Antibody Fv designs against a Cylindrospermopsis DUF4351 domain-containing protein

Target, possibly one domain of the full protein: MVIRQLTRRLGELSERRVGQIRQLSVPQLEELAESLLDFRQVSDLEAWLKDAEKSNDLKPQVDIQNGNQLDV

Starting Fv: VH: QVQLVQSGAEVKKPGASVKVSCRASGYISKMDILHWVRQAPGQGLEWMGWSLPGNGLTNYTQKFQGRVTLTTDTSINTAYMELSRLRPDDTAVYYCAREDFRGGGSDRLDPWGQGTLVTVSS VL: QSVLTQPPSASGSPGQSVTISCTGTSNDVEDLDYVSWYQHHPGKAPKLMIYEVSKRPSGVPDRFSGSKSGNTASLTVSGLQAEDEADYYCNSFASNDTVVFGGGTKLTVL

Co-folded model of the target and the binder:
Amino acid sequence: MVIRQLTRRLGELSERRVGQIRQLSVPQLEELAESLLDFRQVSDLEAWLKDAEKSNDLKPQVDIQNGNQLDV
Amino acid sequence: QVQLVQSGAEVKKPGASVKVSCRASGYISKMDILHWVRQAPGQGLEWMGWSLPGNGLTNYTQKFQGRVTLTTDTSINTAYMELSRLRPDDTAVYYCAREDFRGGGSDRLDPWGQGTLVTVSS
Amino acid sequence: QSVLTQPPSASGSPGQSVTISCTGTSNDVEDLDYVSWYQHHPGKAPKLMIYEVSKRPSGVPDRFSGSKSGNTASLTVSGLQAEDEADYYCNSFASNDTVVFGGGTKLTVL
Repeated sequence: MVIRQLTRRLGELSERRVGQIRQLSVPQLEELAESLLDFRQVSDLEAWLKDAEKSNDLKPQVDIQNGNQLDV
Repeated sequence: QVQLVQSGAEVKKPGASVKVSCRASGYISKMDILHWVRQAPGQGLEWMGWSLPGNGLTNYTQKFQGRVTLTTDTSINTAYMELSRLRPDDTAVYYCAREDFRGGGSDRLDPWGQGTLVTVSS
Repeated sequence: QSVLTQPPSASGSPGQSVTISCTGTSNDVEDLDYVSWYQHHPGKAPKLMIYEVSKRPSGVPDRFSGSKSGNTASLTVSGLQAEDEADYYCNSFASNDTVVFGGGTKLTVL
């Protein structure tokens, strides 16, 4: 759904960008759906994805040094 | 900063497979992309493919399609490159590199692993 | 052959400037808006010198600069020093989201 809306506004997205969008959480996808209304070019999406990673400060995937795992 | 540490050198016979590991010393972001690049003796850098951690998405150069498999085990912060049906001309140093999406800019490979020599000889 | 063409060699004396070119030779890499440059000393990992045509990562001296004109990107190394002797590779993403390296340029400091 969001990918279809982005494609209509920005044209065909690269595989890397589609893959990154598909990794977003439901709350992040809801934020993207609102923000994409203001996008005019692919670089707007790229900037949003960079900021979303910072604001989505979920626990790291894994800290594997010494076999230690962190909760997500 | 993040460091990428690769597995040690390997000697293989033609027809075998090799699996090179690339472990990050920090966290691999879901948004980062891991690339594999090789350099055969006397030749330039040759891109093999990329993988996106977490969902398994990959893209390979046509030359390696069907022989290379890139995987990530996020539980141990490690990426793998497996190359099958090895030939003597697969002898090369194999590098992993991170495409750092979060750092200012796109489409840049930083850091690189130290490289893994794979020797294929009959 | 590479779709990014570099001269196989370049040379200069200490203190001089050298420019290494990187020309897109297919539709897949024509715009070169995201060209990166890598320095590679034998036995070491490649090092990012320039990204996004002209940006330097932290720790790269300002005597390394990048530019583009049309389908040709350029790396300029001014104030040449002995440690600049290395192989230099340009890099770009192609259409279909694959990656291309130039063939490399061996820079010799005379």

The site is mostly helical, taking in target residues E15 to Q23 and E46 to D57 along with nearby loop residues. Binder residues are marked HC (heavy chain) or LC (light chain), and unmarked residues are the target's. Numbering runs sequentially along each chain. All structures and binding effects here are computed, and none comes from experiment.

At the start, R16 forms salt bridges with HC E99, HC D107 and LC D97 and lies against HC I33, HC W50 and LC F93. CDR-H1 and CDR-H2 cover G19, Q20 and Q23, while CDR-H1 and CDR-H3 both reach E53. Each mutant is made from the baseline, the best design so far, and compared with it.

HC Y27K/F101N is predicted to bind worse. HC F101, in CDR-H3, rests against R17, Q20, L49 and K50, whereas asparagine only grazes R17 and E46, and the pose moves. At HC 27 in CDR-H1, tyrosine brushes D63 and L70 and lysine finds no lasting partner. Losing the ring at HC 101 is the likelier cause, though the swaps are not separated.

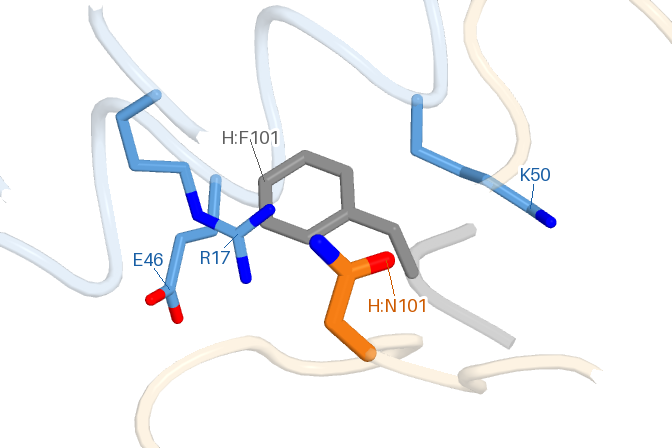
HC F101N near R17, E46 and K50, old binder overlaid on the new pose, with the old side chain gray, the new one orange and target residues blue. In every panel, a dashed line is a polar contact in that particular model; some don't hold up in repeat predictions, and the text doesn't count them.

With LC D97N, predicted affinity falls sharply. This CDR-L3 aspartate pairs with R16 and hydrogen-bonds to the backbone of E15 and R16. The model cannot place the mutant reliably, so its contacts are unknown. Asparagine is nearly the same size but neutral, which suggests that the charge matters.

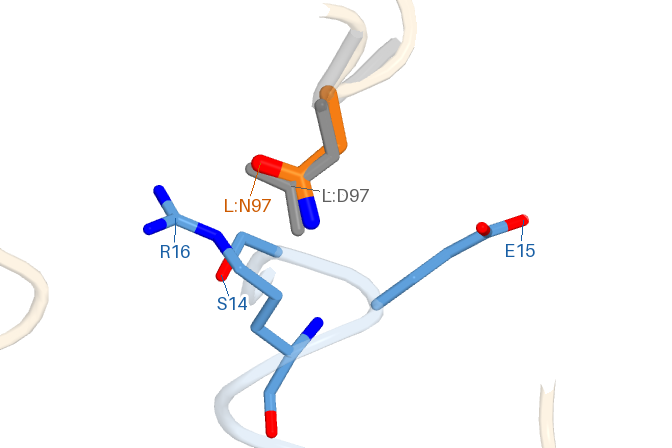
LC D97N near S14, E15 and R16, overlaid on the baseline pose.

HC K30S/L52T is much less likely to bind, by the model, and again has no dependable pose. In the baseline, HC K30 touches Q23 and makes a backbone hydrogen bond with it, while HC L52 in CDR-H2 covers G19, Q20 and Q23. Both swaps shorten side chains over the same patch, and either could be responsible.

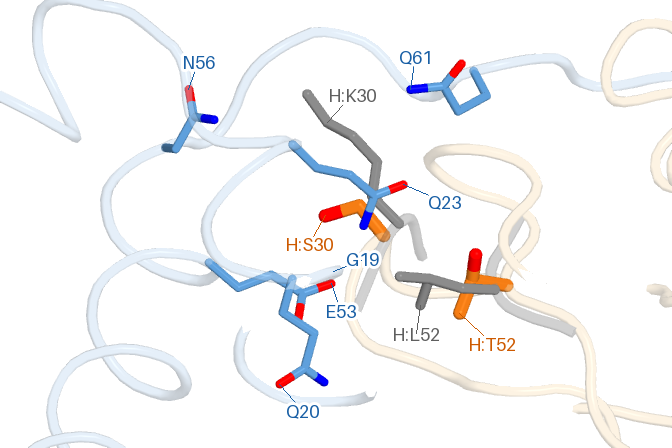
HC K30S/L52T near G19, Q20 and Q23, overlaid on the baseline pose.

HC Y27M leaves predicted affinity about unchanged. Methionine gives up tyrosine's faint contact with D63 and L70 and makes no steady one of its own, so the ring appears dispensable. The starting design remains the baseline.

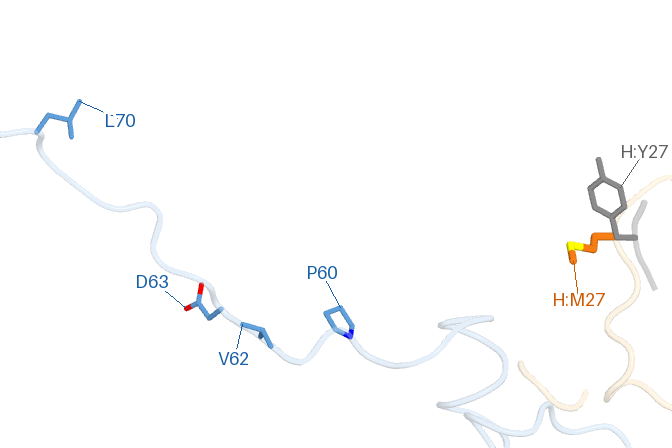
HC Y27M near P60, V62, D63 and L70.

LC N96K is predicted to bind better. Asparagine at this CDR-L3 position only skims E15. Lysine lies along S14, hydrogen-bonds to the backbone of E12 and makes a backbone hydrogen bond with R16. Its longer reach may secure this edge of the site, even though LC D97 loses some contact with R16 and sits near the like-charged E15. This mutant becomes the baseline.

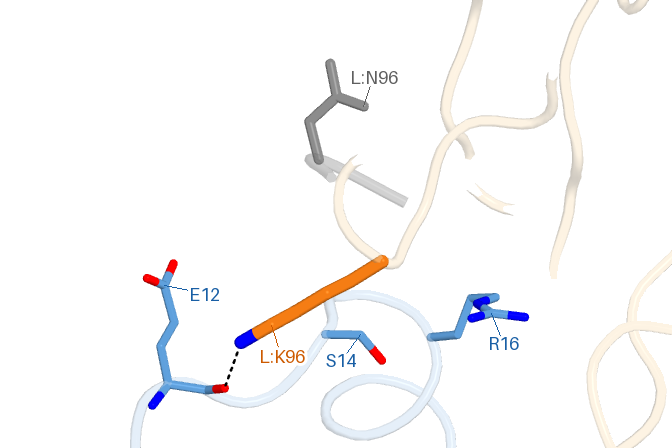
LC N96K near E12, S14 and R16, old binder overlaid on the new pose.

HC R102V comes out ahead in the prediction. In the current baseline this CDR-H3 arginine touches E53 and forms a salt bridge with D57. Valine gives up the bridge but nestles against both E53 and K54. A compact, neutral side chain may suit a surface that also carries lysines, and an exposed salt bridge is often worth little. The swap is kept alongside LC N96K.

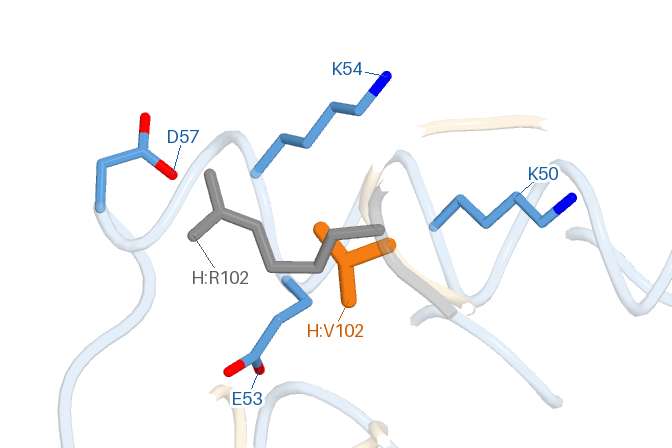
HC R102V near K50, E53, K54 and D57.

HC D107R is expected to reduce affinity greatly. The CDR-H3 aspartate pairs with R16, and arginine instead brings positive charge close to both R16 and R17. A new salt bridge to E46 apparently cannot make up for turning attraction into repulsion.

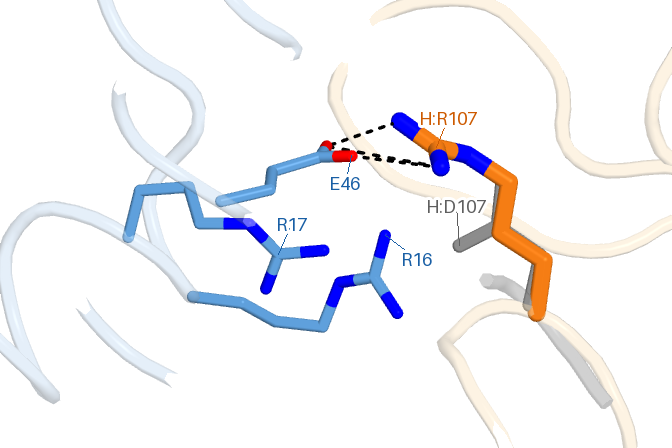
HC D107R near R16, R17 and E46.

HC Y27R/LC K96R comes out level in the prediction. HC 27 exchanges the hydrogen bond that tyrosine now makes to E53 for a salt bridge to D57. LC K96 only lightly touches E12, S14 and R16 in this baseline, and arginine just grazes S14. HC E99 also loses some contact with R16. Neither swap is kept.

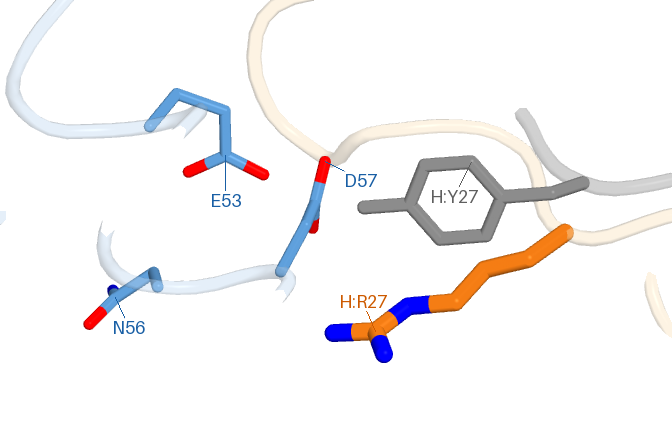
HC Y27R, from the double mutant, near E53, N56 and D57.

HC Y27R alone also makes no real difference to predicted binding. The hydrogen bond to E53 goes, arginine only brushes D57, and HC E99 again sits less closely against R16. Comparison with the previous mutant suggests that lysine and arginine serve about equally at LC 96.

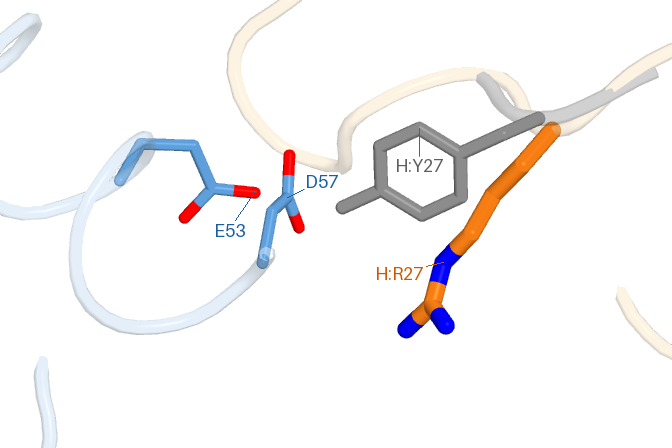
HC Y27R near E53 and D57.

For HC F101I, predicted affinity falls. Phenylalanine spans R17, Q20, E46, L49 and K50, but isoleucine reaches only E46. The pose shifts, HC V102 leaves E53 and HC D32 approaches that like charge, although HC E99 gains a salt bridge to R17. Hydrophobicity alone seems insufficient, and a broad ring probably fits better between these long side chains.

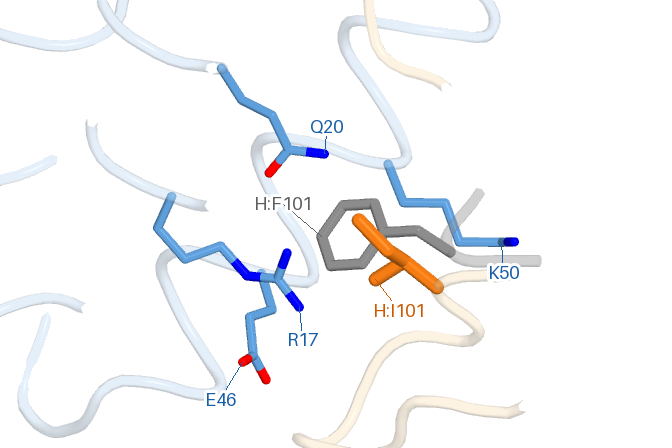
HC F101I near R17, Q20, E46 and K50, old binder overlaid on the new pose.

HC S29L/F101Y is predicted to bind about as well as the baseline. Leucine loses the CDR-H1 serine's hydrogen bond to E53, while tyrosine keeps contact with R17, E46 and K50. The pose moves, with HC M31 replacing HC K30 against Q23 and HC E99 pairing with R17. This fits a preference for an aromatic residue at HC 101, though the swaps could be offsetting each other. Neither is carried forward.

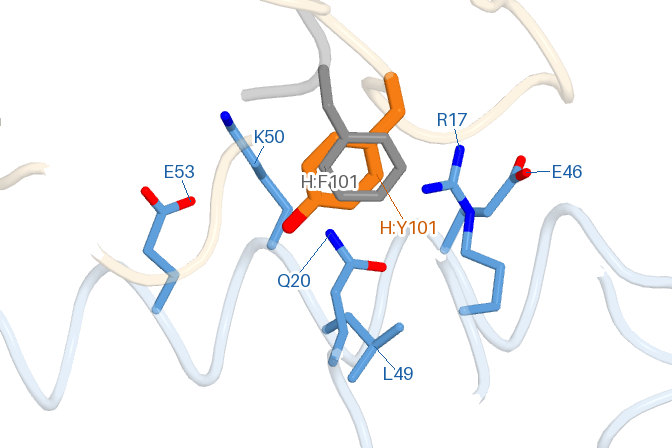
HC F101Y, from the double mutant, near R17, Q20, E46, L49, K50 and E53.

HC Y27R/P53F is expected to enhance affinity. HC R27 now forms salt bridges with both E53 and D57, where tyrosine had a hydrogen bond to E53. Neither proline nor phenylalanine at HC 53 has steady contact with the target, and HC K30, HC M31 and HC E99 each lose some contact. Since HC Y27R alone changed little, the CDR-H2 swap may help indirectly, perhaps by repositioning the loops, but the contacts do not show how. Both swaps enter the baseline.

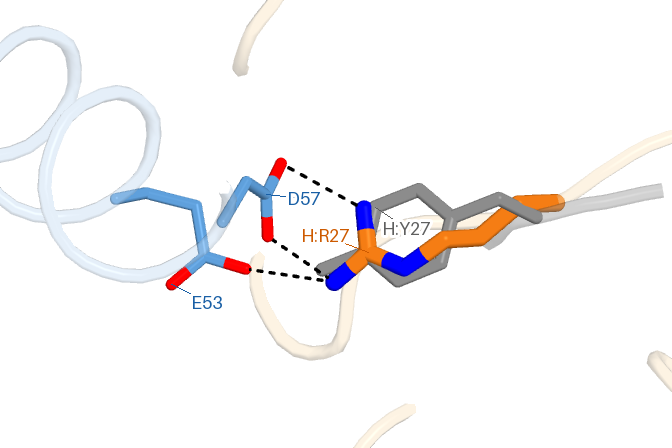
HC Y27R, from the mutant also carrying HC P53F, near E53 and D57.

HC L52T comes out far behind in the prediction. Leucine covers G19 and Q20, whereas threonine merely grazes Q23, and the bridge from HC R27 to E53 is lost. Glycine leaves an open spot on the helix, which leucine probably fills and the shorter threonine cannot. This swap could by itself account for the earlier HC K30S/L52T result.

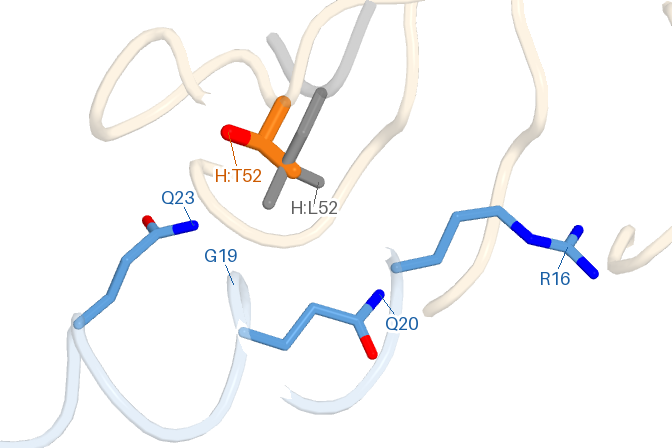
HC L52T near R16, G19, Q20 and Q23.

HC E99R is predicted to bind much worse, and the model settles on no trustworthy pose. The CDR-H3 glutamate forms a salt bridge with R16, so reversing its charge presumably repels that arginine, as at HC 107.

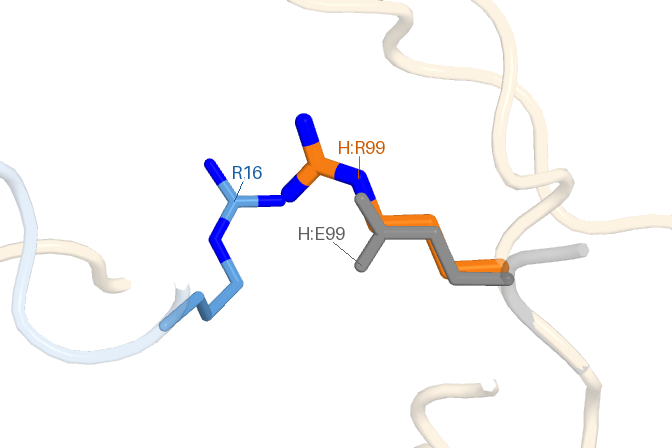
HC E99R near R16, overlaid on the baseline pose.

With HC N59R, predicted affinity holds steady. A hydrogen bond from this CDR-H2 position to E15 becomes a salt bridge. The cost of desolvating and ordering a long charged side chain may cancel the attraction. The swap is not kept.

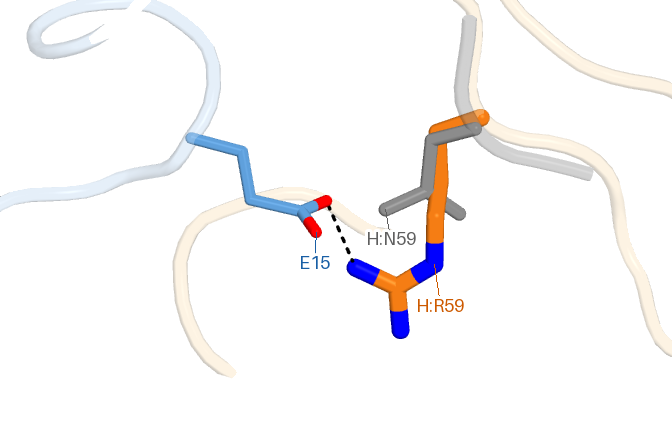
HC N59R near E15.

HC S29V is less likely to bind, by the model. Valine touches E53 but cannot replace serine's hydrogen bond, and HC R27 loses its bridge to E53 as well. New contacts from HC K30, HC M31 and HC G54 evidently do not compensate. HC S29L was tolerated in an earlier double mutant, so serine may matter chiefly when it shares E53 with HC R27.

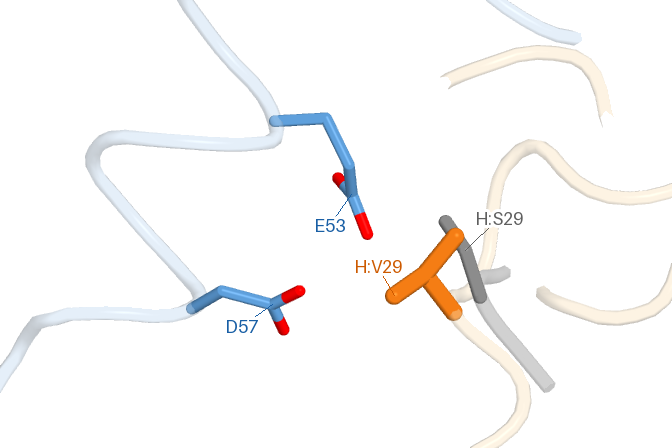
HC S29V near E53 and D57.

The best design carries HC Y27R/P53F/R102V and LC N96K. It is predicted to bind far better than the start, with moderate confidence in the modelled interface.

Final Fv: VH: QVQLVQSGAEVKKPGASVKVSCRASGRISKMDILHWVRQAPGQGLEWMGWSLFGNGLTNYTQKFQGRVTLTTDTSINTAYMELSRLRPDDTAVYYCAREDFVGGGSDRLDPWGQGTLVTVSS VL: QSVLTQPPSASGSPGQSVTISCTGTSNDVEDLDYVSWYQHHPGKAPKLMIYEVSKRPSGVPDRFSGSKSGNTASLTVSGLQAEDEADYYCNSFASKDTVVFGGGTKLTVL

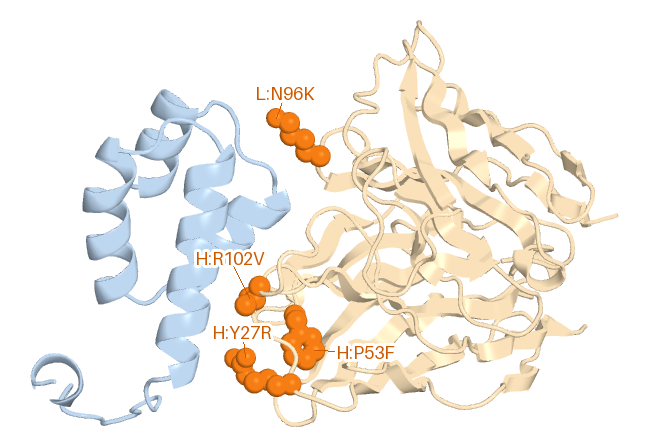
The final complex, with the target pale blue, the binder pale orange and side chains that differ from the start as orange spheres.

The predictions favor an acidic pocket for R16, built from HC E99, HC D107 and LC D97 and lined by HC I33, HC W50 and LC F93. They also favor leucine at HC 52 over G19 and Q20, and an aromatic ring at HC 101 between R17 and K50. Around E53, the preferred set is valine at HC 102, serine at HC 29, and arginine at HC 27 together with phenylalanine at HC 53. A long basic side chain suits LC 96, and HC 59 accepts asparagine or arginine.

By the same predictions, avoid neutralizing or reversing the acids around R16, shortening HC 52 to threonine, or removing the ring at HC 101. An added salt bridge at the rim is not in itself a reason to expect tighter binding.